Student: The target is a DUF1127 domain-containing protein from Rhodobacterales.

Target sequence: MAYTTSIRTAPTLIERLVAFKNDLAERHAKYRVYRTTLNELQTLSDRELADLGLSPSNVKSVAYEAAYKN

Starting nanobody: EVQLVESGGGLVQAGGSLRLSCAASGFIFKDSHMDWYRQAPGKQRVVVASILANGLTLYSNSVKGRFTISRDNAKNTVYLQMNSLKPEDTAVYYCAAGDPRRRPGGYRYWGQGTQVTVSS

This is the structural model for those sequences.
Amino acid sequence: MAYTTSIRTAPTLIERLVAFKNDLAERHAKYRVYRTTLNELQTLSDRELADLGLSPSNVKSVAYEAAYKN
Amino acid sequence: EVQLVESGGGLVQAGGSLRLSCAASGFIFKDSHMDWYRQAPGKQRVVVASILANGLTLYSNSVKGRFTISRDNAKNTVYLQMNSLKPEDTAVYYCAAGDPRRRPGGYRYWGQGTQVTVSS
């Protein structure tokens, strides 16, 4: 008689540190997309924003959605 | 030196389609937003479509559903697919790029323009 034991190995300390480093890099990259998007939209005049269906009041929301959308 | 070169314009009947291209050089294309503007005779230049570095697209109400902006970062090229063209779309179309690395809210680079004429 034999039985099979499924062993789920926990990540090693090194694997956890690499995952943490990658998460920080991803967060920084998303923030950079947010800032770049916001800066790009802010190069447009209020008239140009309106031409694109935007207003100065919703530019941050548009930049946030662009950087952090699921 | 920054260069933007538009192509693909021409004469087309109403209801027809054209695809504009803008070849870019002299800057980091993948990090820049790109825009299409148009200027009809006697009118101010207006923005009709914009595509940001992350691929977000924005359109004026006058072209939504008919025009599609896209980019190919490997070819440093931005496109404008124009469908269901109307005589009101007649204009010189310009490609434009911002330089977000130098000055937020600062410089915009322009192409020479390509004429699009839509006959009834």
């Amino acid at each position: 008689m034999a039985y099979t034991t499924s062993i789920r190995t926990a990540p090693t300390l090194i694997e956890r540190l690499v995952a943490f480093k990658n998460d920080l890099a991803e967060r920084h990259a998303k923030y950079r997309v947010y800032r770049t998007t916001l800066n790009e939209l802010q190069t447009l005049s209020d008239r140009e924003l309106a031409d694109l269906g935007l207003s100065p009041s919703n530019v941050k929301s548009v930049a946030y959605e662009a950087a952090y959308k699921n | 030196e920054v260069q933007l070169v538009e192509s693909g314009g021409g004469l087309v009947q109403a209801g027809g389609s054209l695809r504009l291209s803008c070849a870019a050089s002299g800057f980091i294309f993948k990090d820049s937003h790109m825009d299409w503007y148009r200027q009809a005779p006697g009118k101010q230049r207006v923005v009709v479509a914009s595509i940001l570095a992350n691929g977000l697209t924005l359109y004026s109400n006058s072209v939504k559903g008919r025009f599609t902006i896209s980019r190919d970062n490997a070819k440093n090229t931005v496109y404008l697919q124009m469908n269901s063209l109307k005589p009101e779309d007649t204009a010189v179309y310009y490609c434009a790029a911002g330089d977000p690395r130098r000055r937020p809210g600062g410089y915009r680079y322009w192409g020479q323009g390509t004429q699009v004429t839509v006959s009834s």

Tutor: All structures and outcomes here are computed rather than measured, with each effect judged by comparing predicted interfaces.

Student: Numbering sequentially along each chain, does the binder's H33Y variant hold the target more tightly?

Tutor: Seemingly not; its predicted grip loosens. His33 in CDR1 rests against target Glu40, while the variant has no reliable placement, leaving the cause unclear. The starting design remains our template.

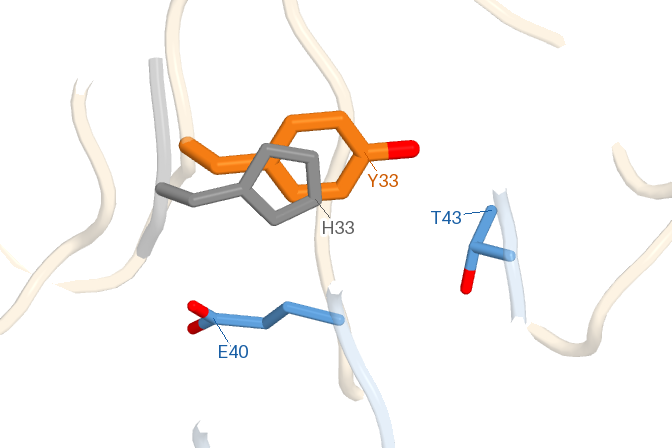
H33Y beside target Glu40 and Thr43, with the old side chain gray, the new one orange and target residues blue. Dashes in these pictures mark polar contacts in a single prediction; the text follows the consensus of the predictions, so the two can differ.

Student: Would G106R make a stronger or weaker binder?

Tutor: Neither; it is predicted to be comparable. Gly106 in CDR3 grazes target Thr43, whereas arginine finds no lasting partner. Binder Val46 and Val47 gain contacts with target Asp51, but the template stays.

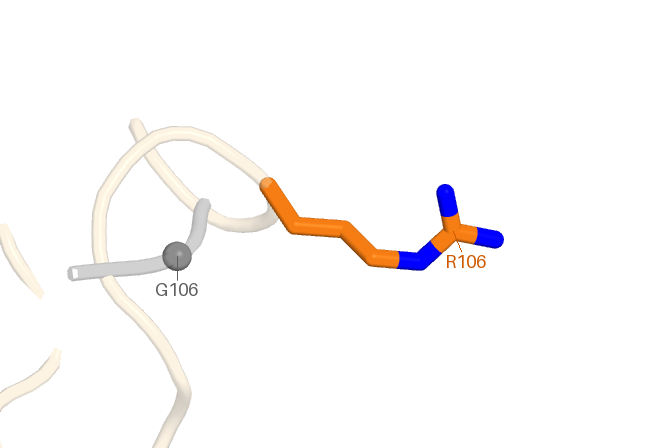
G106R, with the old binder overlaid on the new pose and no target residue close enough to draw.

Student: What is the expected outcome of N54K?

Tutor: Likely improved binding. Asn54 in CDR2 lies against target Val33 and hydrogen-bonds to the backbone of target Ala66. Lysine gives up that bond but meets both Val33 and Thr36, plausibly through its long hydrocarbon stem. Binder Arg108 also gains a salt bridge to target Glu48, so the benefit may be partly indirect. This becomes the template.

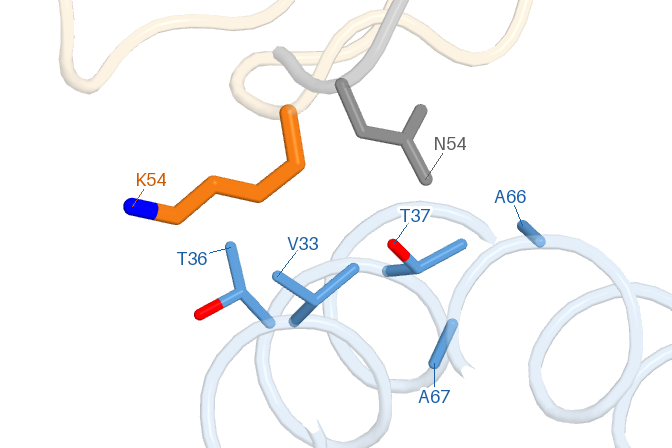
N54K with target Val33, Thr36, Thr37, Ala66 and Ala67.

Student: How would A53P change engagement with the target?

Tutor: It weakens predicted engagement. The backbone of binder Ala53 hydrogen-bonds to target Glu40, while proline only brushes target Val33 and Thr37. Proline has no amide hydrogen to donate, which may explain the loss. The binder's Arg108 salt bridge disappears too, and alanine stays.

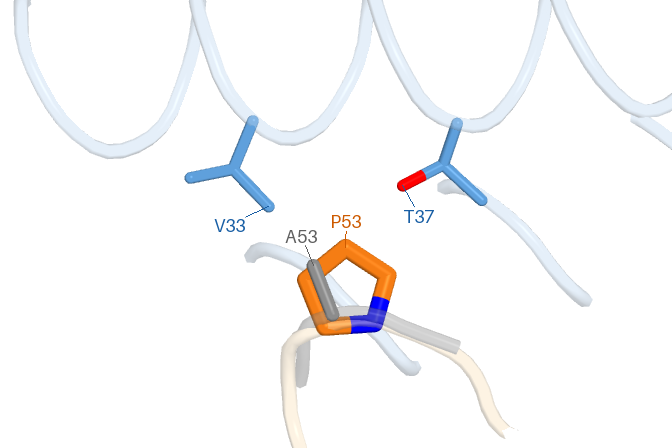
A53P near target Val33 and Thr37, with the old binder overlaid on the new pose.

Student: Does combining H33Y, K54S, P104A and G105L cost affinity?

Tutor: Yes, predicted affinity falls sharply. In the template, His33 skims target Glu40, Thr43 and Leu44, Lys54 meets target Val33 and Thr36, Pro104 leans on target Gln42, and Gly105 shares a backbone hydrogen bond with target Thr43. The variant cannot be placed reliably and is dropped, with no single mutation identifiable as the cause.

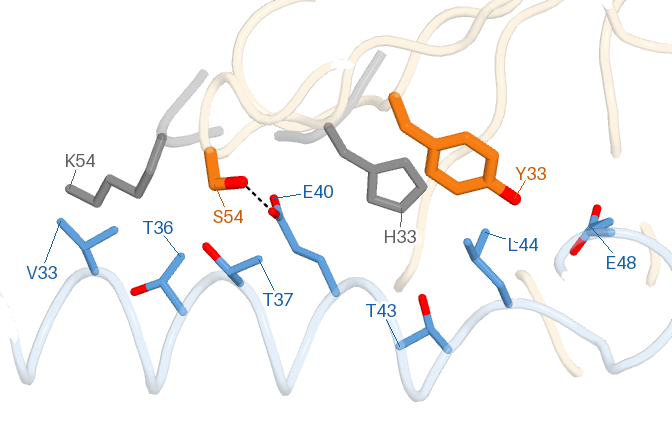
K54S and H33Y with target Val33, Thr36, Glu40, Thr43 and Leu44.

Student: Would you call P104Q stronger or weaker?

Tutor: Neither; modelled binding is similar. Glutamine loses the proline's contact with target Gln42 and forms no steady replacement, suggesting that this contact matters little. The template is unchanged.

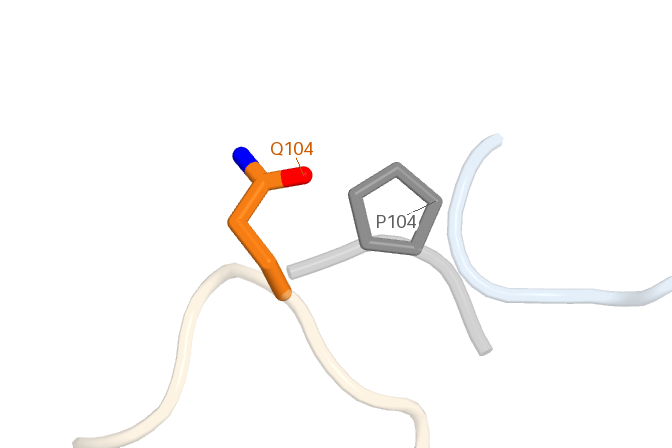
P104Q, with the old binder overlaid on the new pose and no target residue within drawing range.

Student: What should we expect from K54M?

Tutor: Binding is likely comparable to the template's. Methionine covers target Val33 and Thr36 as lysine does, so length may count for more than charge here. The backbones of binder Arg45 and Val47 gain hydrogen bonds to target Arg47 and Asp51, respectively, without a clear benefit. Lysine stays.

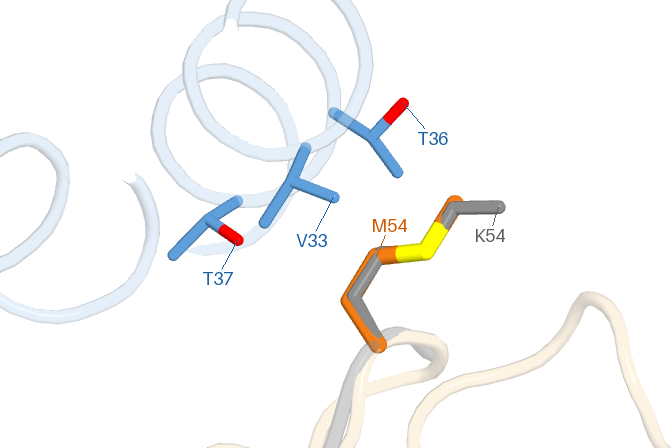
K54M with target Val33, Thr36 and Thr37.

Student: How does L58M affect engagement?

Tutor: It greatly weakens predicted engagement. Leu58 in CDR2 nestles against the target's Leu52 and Leu54, and the methionine variant finds no dependable pose. Both side chains are hydrophobic, so this patch may need leucine's branched shape. Leucine is kept.

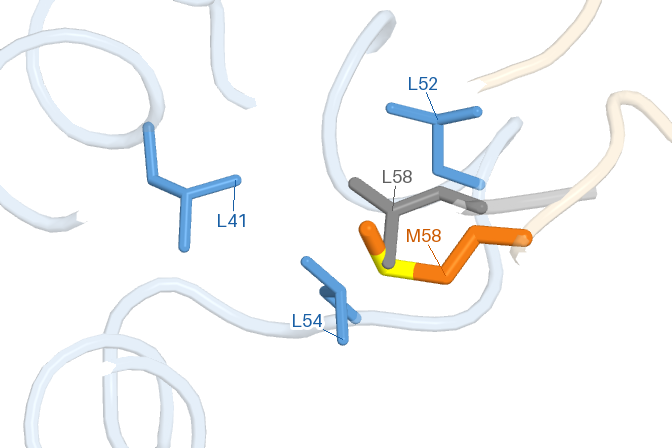
L58M with target Leu41, Leu52 and Leu54.

Student: Does a step with S50R, L56F, P104L and R108Y lose affinity?

Tutor: Yes, a loss is predicted. Binder Ser50 only grazes target Leu52, whereas arginine reaches target Leu44 and hydrogen-bonds to Thr43 and the Glu40 backbone. Phe56 keeps the leucine's contact with target Ala66 and adds Val62. However, Leu104 merely brushes target Asn39 and Gln42, and Tyr108 trades the salt bridge for a faint touch on target Thr43. That lost charge pair may outweigh the gains, though this step cannot separate them. The template stands.

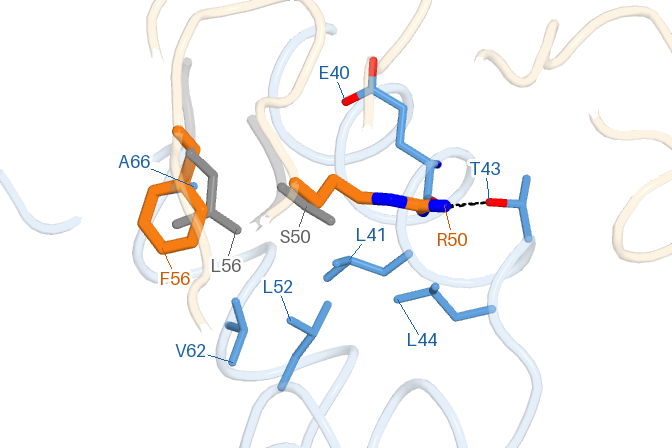
S50R and L56F with target Glu40, Thr43, Leu44, Leu52, Val62 and Ala66.

Student: Do S32D, S50N, L52R and G105P together tighten the hold?

Tutor: Seemingly not; the modelled grip loosens greatly, and no trustworthy pose emerges. In the template, Ser32 and Ser50 make only light contacts, Leu52 sits against target Glu40 and Leu41, and Gly105 bonds to the target's Thr43 backbone. Aspartate might repel Glu40, or proline might distort CDR3, but neither is isolated. None is kept.

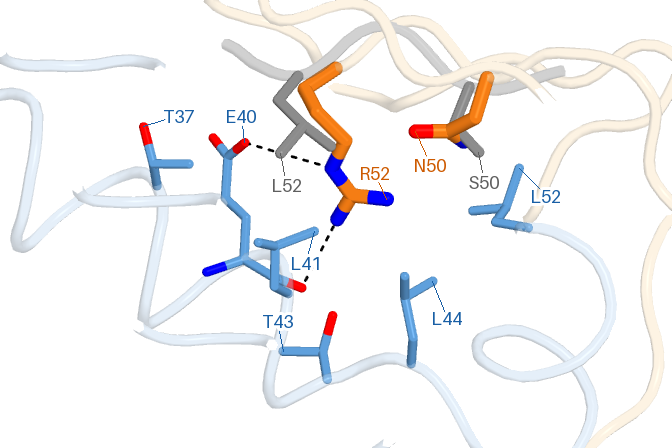
L52R and S50N with target Glu40, Leu41, Thr43, Leu44 and Leu52.

Student: Is R108L a stronger or weaker binder?

Tutor: Weaker, by prediction. Arg108 in CDR3 pairs with target Glu48, while uncharged leucine makes no stable contact. The missing salt bridge is the likely cause, and arginine stays.

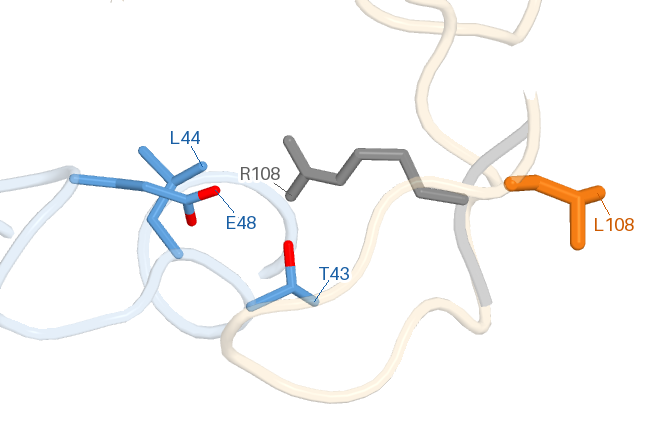
R108L with target Thr43, Leu44 and Glu48.

Student: What is expected of D31N relative to the template?

Tutor: Likely comparable binding. Either residue at this CDR1 position only skims target Glu40, perhaps too lightly for removing the negative charge to matter. The template keeps aspartate.

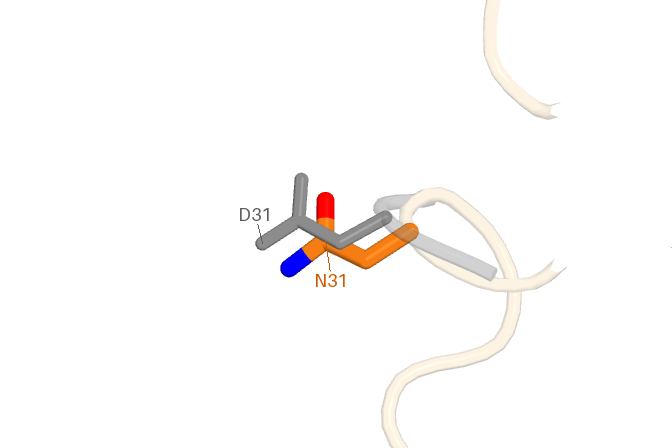
D31N, with no target residue near enough to show.

Student: What would R108F do to engagement?

Tutor: It is predicted to weaken it. Phenylalanine loses the bridge to target Glu48 and finds no steady partner. Aromatic bulk apparently cannot replace positive charge here, so Arg108 remains.

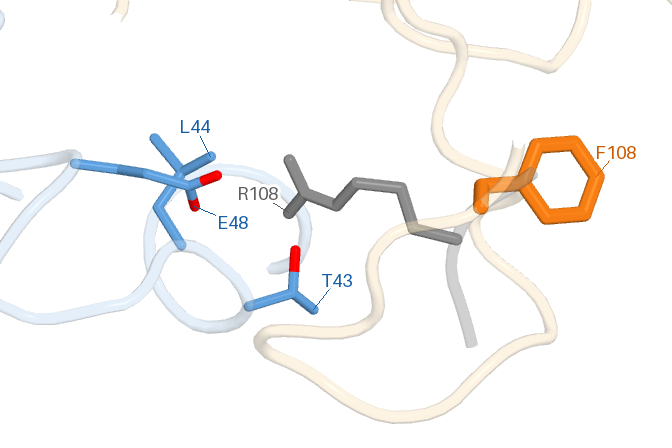
R108F with target Thr43, Leu44 and Glu48.

Student: Is affinity lost with K54R, L56D, L58A and Y59F?

Tutor: Yes, the predicted loss is large, with no reliable pose. The template's Lys54 meets target Val33 and Thr36, its Leu56 covers target Ala66, its Leu58 meets target Leu52 and Leu54, and its Tyr59 grazes target Asp51 and Leu52. Putting a charge at 56 and shrinking 58 plausibly spoils this nonpolar fit, though their shares are unknown. The variant is dropped.

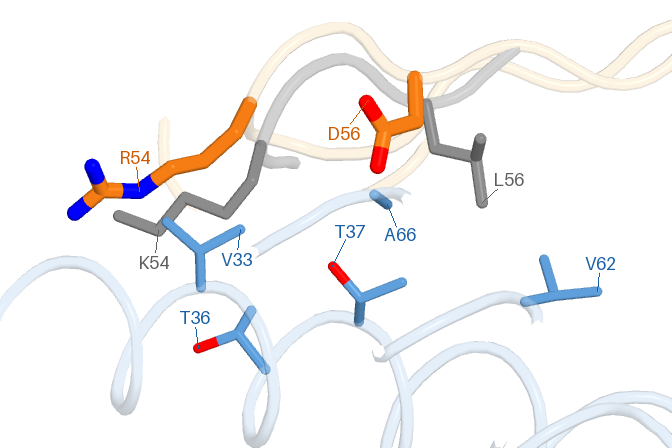
K54R and L56D overlaid on the earlier design's pose, with target Val33, Thr36, Thr37, Val62 and Ala66.

Student: Does a variant with S50T, L52R, Y59R and G105K hold on more tightly?

Tutor: Seemingly not; its computed grip loosens. Binder Thr50 and Arg59 remain marginal contacts of target Leu52. Binder Arg52 leaves target Leu41, lies along Glu40 and Leu44, and hydrogen-bonds to Thr43 and the Glu40 backbone. Lys105 rests on target Thr43 but bonds to the Gln42 backbone instead. Binder Val46, Val47 and Leu56 gain contacts too, so the contacts don't readily explain the decline. Burying new charges might be costly. The template stays.

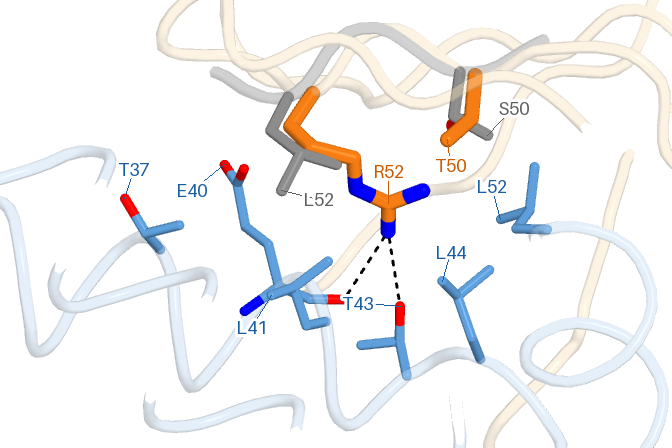
L52R and S50T with target Glu40, Leu41, Thr43, Leu44 and Leu52.

Student: Would S32Y, H33Y, P100Q and P104R give a stronger or weaker binder?

Tutor: Stronger, the prediction says, and it becomes the template. Where His33 made only glancing contacts, Tyr33 settles against target Glu40 and Leu44 and hydrogen-bonds to Thr43. Gln100 turns the proline's light touch into close contact with target Asn39 and Glu40, hydrogen-bonding to Asn39. Tyr32 grazes Glu40 as serine did, and Arg104 loses target Gln42. Since H33Y fared worse alone and in another combination, any benefit from it probably depends on its neighbours, and no single mutation can take the credit.

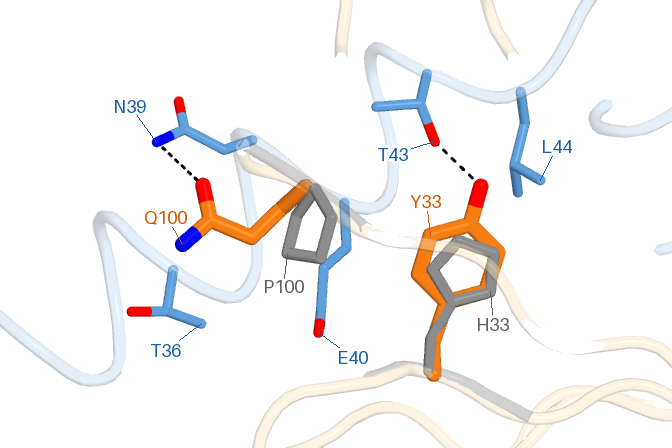
H33Y and P100Q with target Thr36, Asn39, Glu40, Thr43 and Leu44.

Student: Which design is best overall?

Tutor: That one, carrying S32Y, H33Y, N54K, P100Q and P104R. It is predicted to bind far better than the start, with moderate confidence in its interface.

Final sequence: EVQLVESGGGLVQAGGSLRLSCAASGFIFKDYYMDWYRQAPGKQRVVVASILAKGLTLYSNSVKGRFTISRDNAKNTVYLQMNSLKPEDTAVYYCAAGDQRRRRGGYRYWGQGTQVTVSS

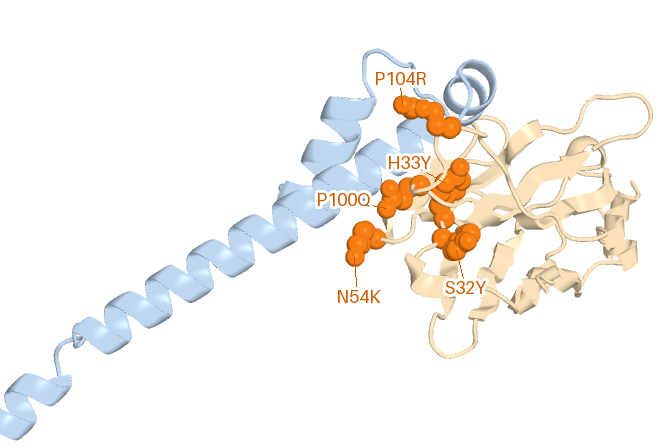
The final complex, with the target pale blue, the binder pale orange and side chains that differ from the start as orange spheres.

Student: What does this target want from a binder?

Tutor: The predictions favor a largely nonpolar CDR2 surface: Leu58 against target Leu52 and Leu54, Leu56 against target Ala66, and binder Leu52 against target Glu40 and Leu41. A long side chain at 54, lysine or methionine, suits target Val33 and Thr36.

Around that surface they favor specific polar partners: positive Arg108 for target Glu48, the Ala53 backbone for target Glu40 and, in combination, Tyr33 and Gln100 for target Thr43 and Asn39. In the framework, Tyr37 hydrogen-bonds to target Glu48, Gln44 bonds to target Arg47, and Val47 lies against target Glu48, Asp51 and Leu52, though no step varies them.

They disfavor proline at binder position 53, methionine at 58 and hydrophobic replacements at 108. Charges at 50, 52 or 56 also look risky, although those appear only alongside other mutations.